The target was a bacterial CoA-binding domain-containing protein, or possibly a single domain of one.

Target sequence: MVYASRADTIERALAESRVIAVVGLSPKPERDSHRVAAYLQQQGYRIIPVYPRGQEILGERVYPSLEAIPPDIRVDLVDVFRRGPDTPPVAEAAVRRGARFLWLQLGIRCERSRELAEAAGLEVVMDACMMIEHRLRNPAGRGEISGGTGEPGTGPGAGPD

Its site combined helices and loops, with exposed hydrophobic side chains bordered by charged ones, many of them arginines. The starting design was a 63-residue minibinder that met this surface with two helices and their connecting loop.

Starting sequence: SFEELMRKLAETERKFEARVAELMEMAREGMGLTPDFVLRTYRRLKADRAEAKEIAIREYLAQ

In silico complex, binder last:
């Protein structure tokens, strides 16, 4: 059932992603893309801003395209703030990048983009806000829950490589 | 069973109400949510509720 698959896909995307490339991440704090990215960063996700200009957003280096992100950075999820008709090139870039998830934000739908991504094995969410979906699954303490963070591997044990 | 269907429908409504309450709490916390964003999110939550109910009904009817 498509609807059961939607909820499961959202759960996996939030739980299994560590590095999120946010396409259309505005530097303006009042924009939805900025608020959502800031929230996700606060929850422990690494945010990679993709925006046509500027050098830094939310303390992270800005890249002008998905292709410009250094290839040694594994992007798990591509989060898209673009008009639906403008999303197919982003879906193609996410496929070439080897992302696992493509997320078209609240109010954004494009069947062409879904078809492109799913044909290549990506899982797709459309018309949802990552901040809202994360918060709805982590409401306790009104914002102090560390849901969806990667492993904080700085404790005892072997270092990562 | 019909009883299982009715429980799933009631659970869907409870989850919807809880989600709307959390959305309004986020708006009250001063997260900078505009009225337009809140209403668009509310509409998405309504769509999720409708989709979940449809799935439950379809599963029941397919038995």
């Amino acid at each position: 059932m498509v609807y059961a698959s939607r909820a499961d896909t959202i759960e996996r995307a939030l739980a299994e992603s560590r590095v999120i490339a946010v396409v259309g991440l505005s530097p303006k704090p009042e924009r939805d893309s900025h608020r959502v990215a800031a929230y996700l960063q606060q929850q422990g996700y690494r945010i990679i801003p993709v925006y046509p200009r500027g050098q830094e957003i939310l303390g992270e280096r800005v890249y002008p395209s998905l292709e410009a992100i250094p290839p040694d950075i594994r992007v798990d999820l591509v989060d898209v703030f673009r008009r639906g008709p403008d999303t197919p090139p982003v879906a193609e870039a996410a496929v070439r990048r080897g992302a696992r998830f493509l997320w078209l934000q609240l109010g954004i739908r494009c069947e062409r983009s879904r078809e492109l991504a799913e044909a290549a094995g990506l899982e797709v969410v459309m018309d949802a806000c990552m901040m809202i979906e994360h918060r709805l699954r982590n409401p306790a303490g009104r914002g102090e829950i560390s849901g969806g963070t990667g492993e904080p591997g700085t404790g005892p044990g072997a270092g990562p490589d | 069973s019909f009883e299982e269907l009715m429980r799933k429908l009631a659970e869907t409504e409870r989850k919807f109400e809880a989600r709307v309450a959390e959305l309004m709490e986020m708006a009250r916390e001063g997260m900078g949510l505009t009225p337009d964003f809140v209403l668009r999110t509310y509409r998405r939550l309504k769509a999720d509720r409708a989709e979940a109910k449809e799935i439950a009904i379809r599963e029941y009817l397919a038995q």

On binder helix 1, R19, E22 and M26 lay against a target stretch that included I132, R135 and L136. On helix 2, F37 nestled among target D32, L106, C129, M131 and I132, while binder R44 and D48 formed salt bridges with target D127 and R6, respectively.

All structures and shifts in binding came from computation, and none was checked by experiment. Each variant was built on the best design so far, called the baseline.

The first variant, A52D/E54V, was predicted to bind more tightly. Neither helix 2 position held a steady target contact before or after, although the backbone of binder M31 gained a hydrogen bond to target R35. The local contacts did not explain the gain, and neither mutation could be credited alone. Both entered the baseline.

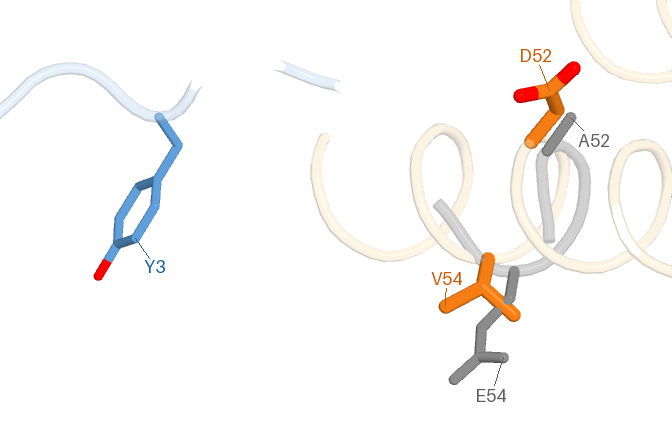
A52D/E54V near target Y3, with old side chains in gray, new ones in orange and target residues in blue. Only one of the repeated predictions is pictured each time, with dashes for its possible hydrogen bonds; the description keeps to bonds found in a majority of the models.

M26L, in helix 1, was predicted to be strongly deleterious. Methionine had touched target M131, I132 and R135, whereas leucine reached only R135. Both are hydrophobic, so the long, flexible shape of methionine probably mattered for reaching the nonpolar patch.

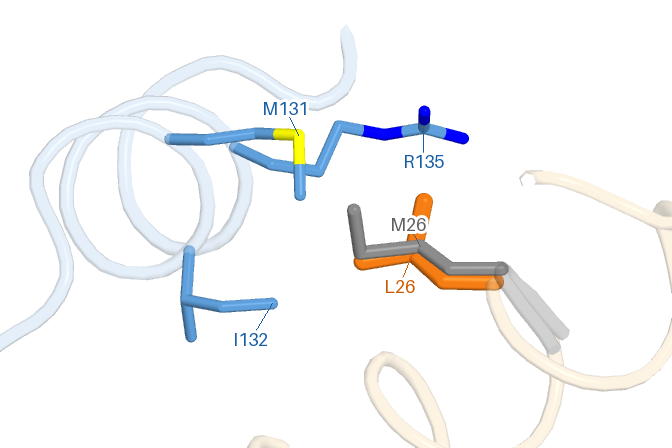
M26L with target M131, I132 and R135.

Weaker binding was predicted for F37D/K46L, both in helix 2. Aspartate kept only target L106 from the ring's broad set of neighbors, and position 46 had no steady contact in either form. The binder loop also lost its hydrogen bonds to target R35. Removal of the ring was the likelier cause, though the pair did not isolate it.

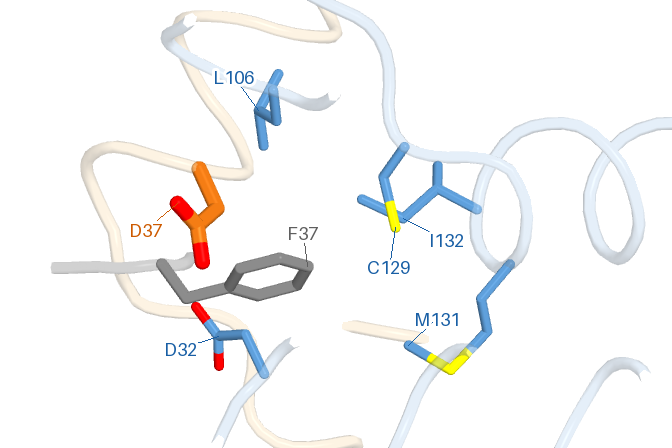
F37D with target D32, L106, C129, M131 and I132.

The loop mutation M31E was predicted to be deleterious. The backbone hydrogen bond to target R35 disappeared, and glutamate only grazed that arginine. An opposite charge nearby was evidently not enough to produce a salt bridge.

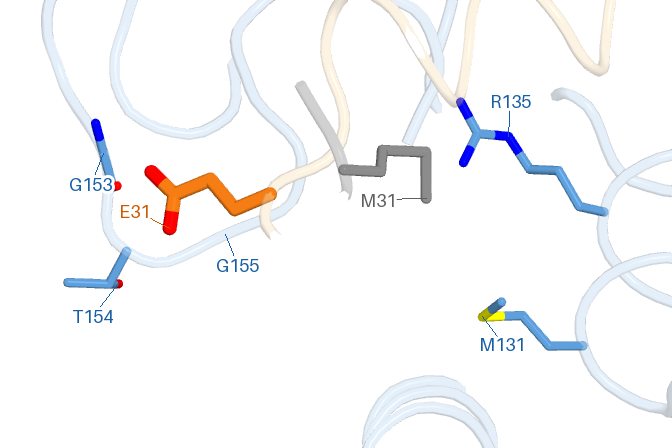
M31E with nearby target residues, including M131 and R135.

E22Y/L33A was predicted to bind far more weakly. E22, in helix 1, had formed salt bridges with target R135 and R142, while L33, in the loop, had only brushed the target. The variant could not be placed reliably, so its new contacts were unknown, but loss of the acidic partner for those arginines was a plausible cause.

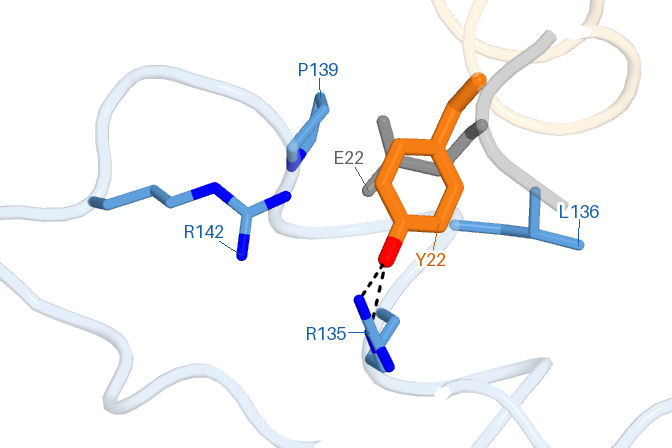
E22Y with target R135, L136, P139 and R142.

For M26D/T41I, the prediction was strongly deleterious. Both original residues had rested on target I132, and no dependable bound arrangement emerged after their replacement. Setting a short carboxylate against a hydrophobic patch was probably costly, although the bulkier isoleucine on helix 2 may have contributed.

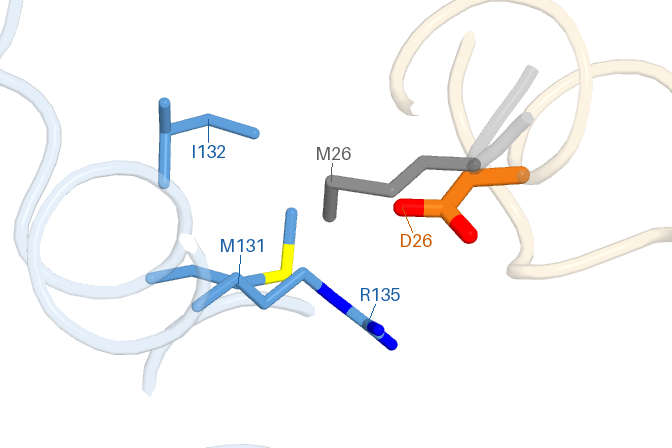
M26D with target M131, I132 and R135.

F37S was predicted to weaken binding greatly. The small, polar serine scarcely reached target L106 and lost the ring's other contacts, while binder R40 lost its salt bridge to target D32. This single mutation suggested that the baseline at that stage depended on the ring's packing.

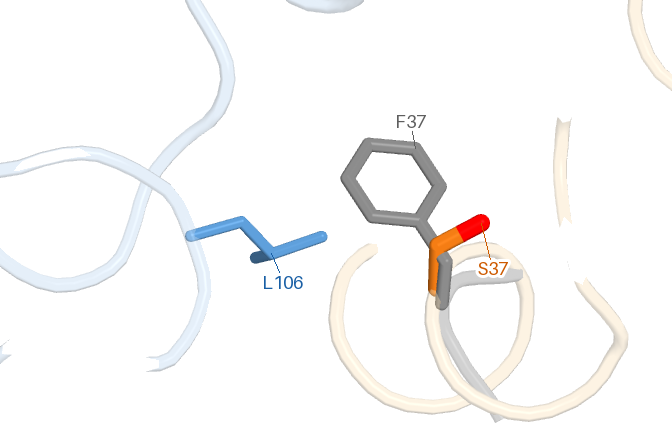
F37S beside target L106, with the old binder superimposed on the new pose.

R44N, in helix 2, was predicted to be beneficial. Arginine had paired with target D127 but also sat close to target R6 and R109. Asparagine stayed against R6 and hydrogen-bonded to the D127 backbone, probably relieving repulsion while keeping a polar link. Elsewhere, binder R19 gained a salt bridge to target E11, binder L33 met target I132, and binder F37 left target C129 and M131. R44N joined the baseline.

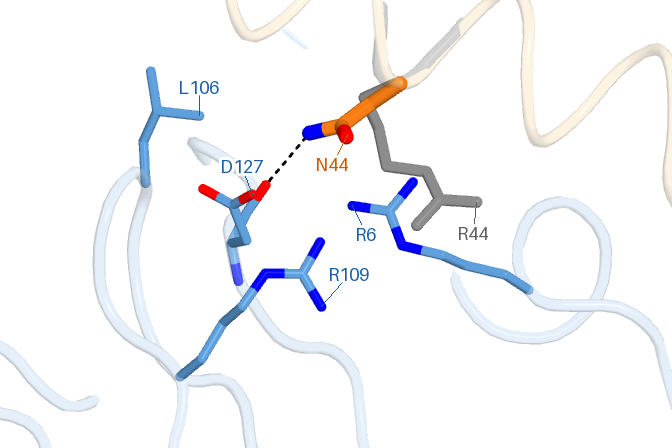
R44N with target R6, L106, R109 and D127, with the old binder superimposed on the new pose.

P35A was predicted to be neutral. Neither proline nor alanine made a lasting target contact from this position early in helix 2, and the baseline kept its proline.

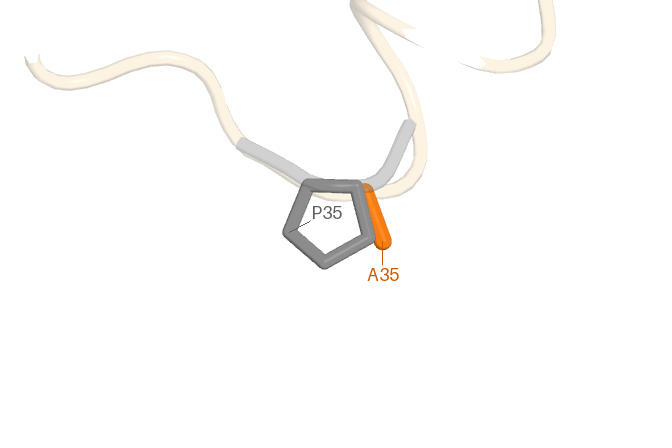
P35A, with no target residue near enough to draw.

The helix 1 pair R19Y/E22Y was predicted to bind more weakly. The tyrosines preserved the packing along target R135, L136, R137 and P139, but gave up the salt bridges to target E11 and R135. Binder E29 also lost its bridge to that arginine. Aromatic bulk appeared to be a poor substitute for complementary charge.

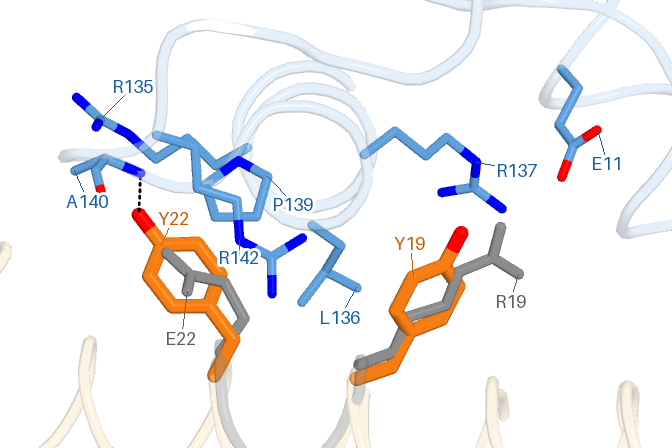
R19Y/E22Y with target residues including E11, R135, L136, R137 and P139.

E25D/E51D was predicted to be deleterious. Position 25, in helix 1, had no steady contact either way. E51, in helix 2, had touched target S5 and hydrogen-bonded to the backbone of target R6, and aspartate did neither. Since the charge was unchanged, the shorter reach at position 51 was the likely explanation.

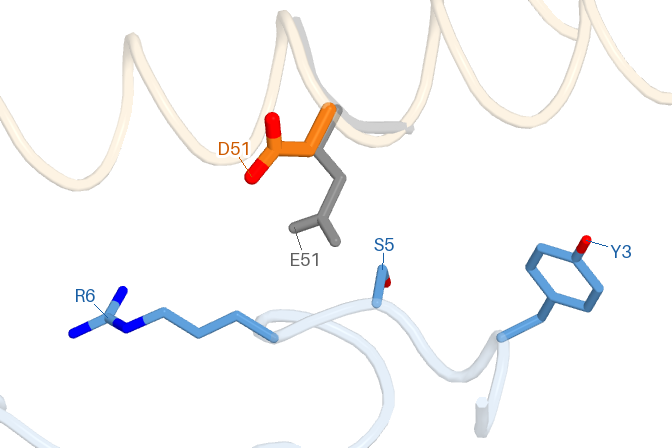
E51D with target Y3, S5 and R6.

Tighter binding was predicted for M31A/F37D, and both mutations were carried forward. Alanine lost the backbone hydrogen bond to target R35, and aspartate kept target L106 while losing target D32, so the contacts did not explain the gain. F37D had earlier belonged to a deleterious pair. The ring may have become dispensable once R44N had reduced its packing, but the accompanying mutation also differed, leaving the credit unresolved.

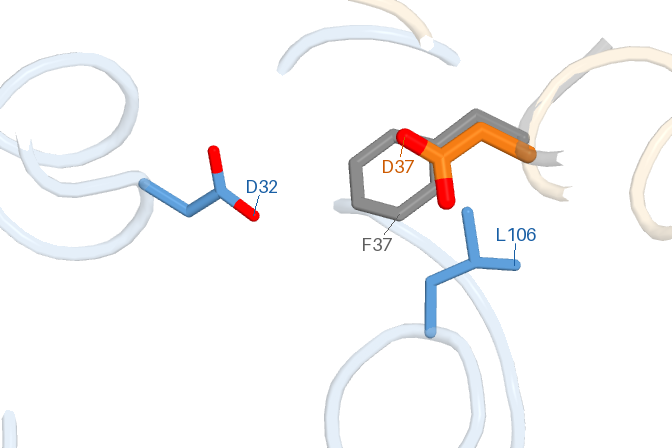
F37D with target D32 and L106.

L23F/D52N was predicted to weaken binding. In helix 1, phenylalanine settled against target I132, which leucine had only skimmed. At position 52, aspartate had by then acquired a hydrogen bond to target S5, and asparagine kept it without placing a negative charge near target D8. These seemingly favorable changes left the result unexplained.

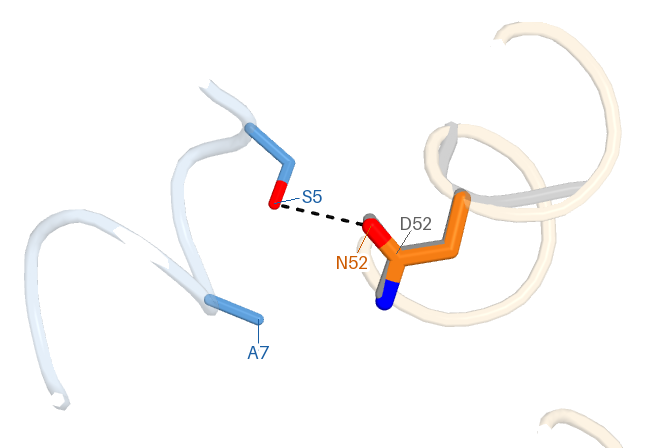
D52N with target S5 and A7.

The M26H variant was predicted to bind more weakly. Histidine added a hydrogen bond to target R135 but lost the packing against target I132. As with leucine, keeping hold of the arginine apparently could not make up for that hydrophobic contact.

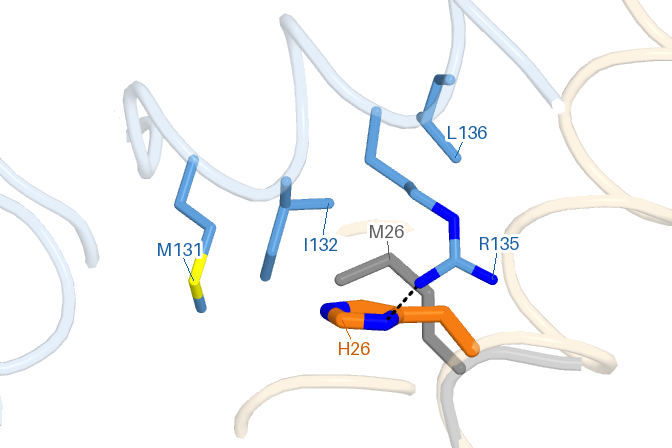
M26H with target M131, I132, R135 and L136.

R19Q/L23K was predicted to be strongly deleterious. With no trustworthy model of the complex, only the old contacts offered clues. Glutamine could not reproduce the salt bridge to target E11, and lysine introduced a charge at a position that had bordered the nonpolar target residues I132 and L136. Either could have been responsible.

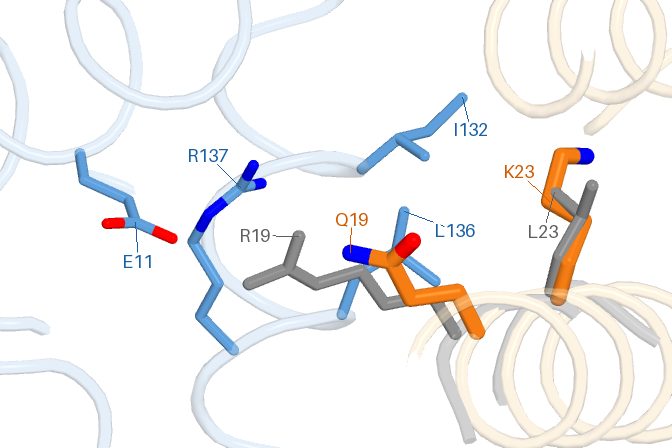
R19Q/L23K with target E11, I132, L136 and R137.

A neutral effect was predicted for R40K/D52T, in helix 2, and the baseline stayed unchanged. Lysine retained the packing on target L106 and G107 but not the salt bridge to target D127, while threonine lost the hydrogen bond to target S5. Those polar links seemed dispensable, unless the two mutations had offsetting effects.

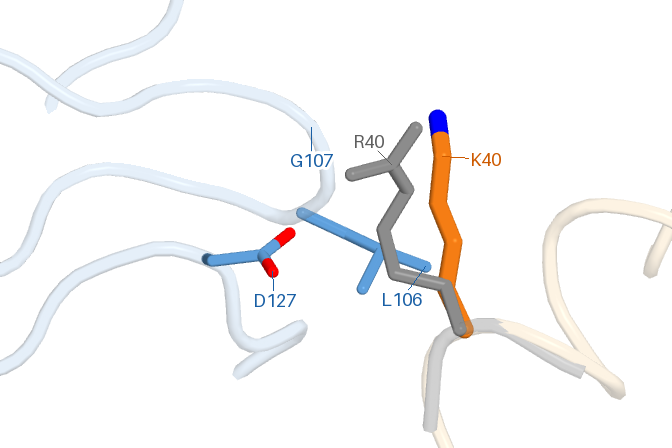
R40K with target L106, G107 and D127.

R19E/E29W, in helix 1, was predicted to bind much more weakly. The charge reversal removed the salt bridge to target E11 and left only a glancing contact with target L136. Tryptophan found no steady partner where E29 had bridged target R135 and R142. Losing charge pairs at both positions probably accounted for the decline.

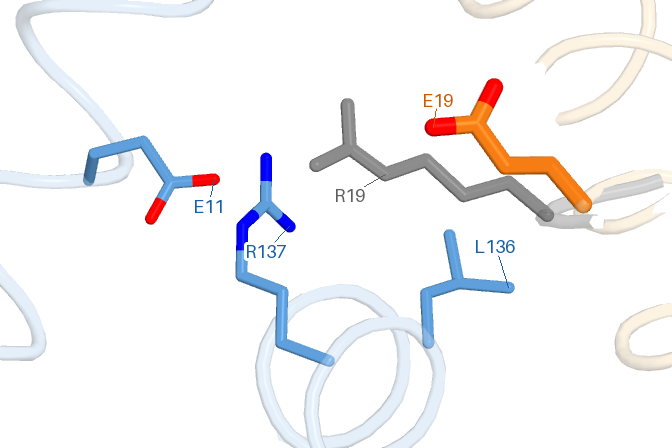
R19E with target E11, L136 and R137.

The best design overall carried M31A/F37D/R44N/A52D/E54V. It was predicted to bind far more tightly than the starting design, and its interface was modelled with confidence.

Final sequence: SFEELMRKLAETERKFEARVAELMEMAREGAGLTPDDVLRTYRNLKADRAEDKVIAIREYLAQ

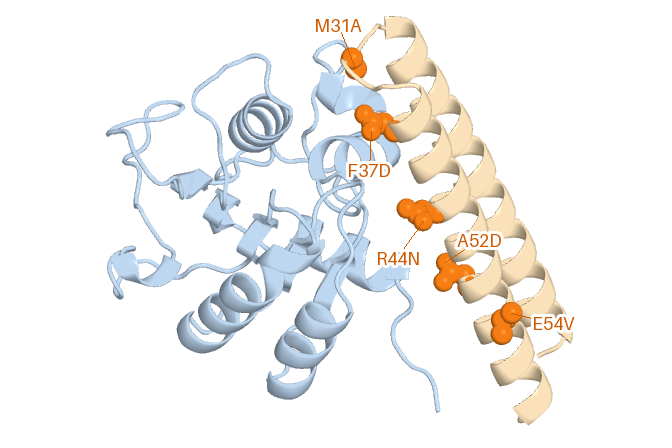
The final complex, with the target in pale blue, the binder in pale orange and side chains that differ from the start as orange spheres.

Taken together, the predictions favored a binder whose helix 1 combined hydrophobic reach with matched charges. Methionine at position 26, lying across target I132 and R135, outperformed every replacement tried. Around it, the preferred residues were arginine at 19, facing target E11, and glutamates at 22 and 29, facing target R135 and R142, although that evidence came from paired mutations.

On helix 2, the predictions favored a neutral, polar asparagine at 44 between target R6 and D127, and probably a glutamate at 51, long enough to reach the target backbone. Binder D48 also paired with target R6 but was never varied. Position 37 preferred phenylalanine in an earlier baseline, yet accepted aspartate alongside N44 and A31. The changes to avoid were shortening or reshaping binder M26, removing the helix 1 salt bridges, placing glutamate at loop position 31, and keeping a positive charge at 44 beside the target's arginines.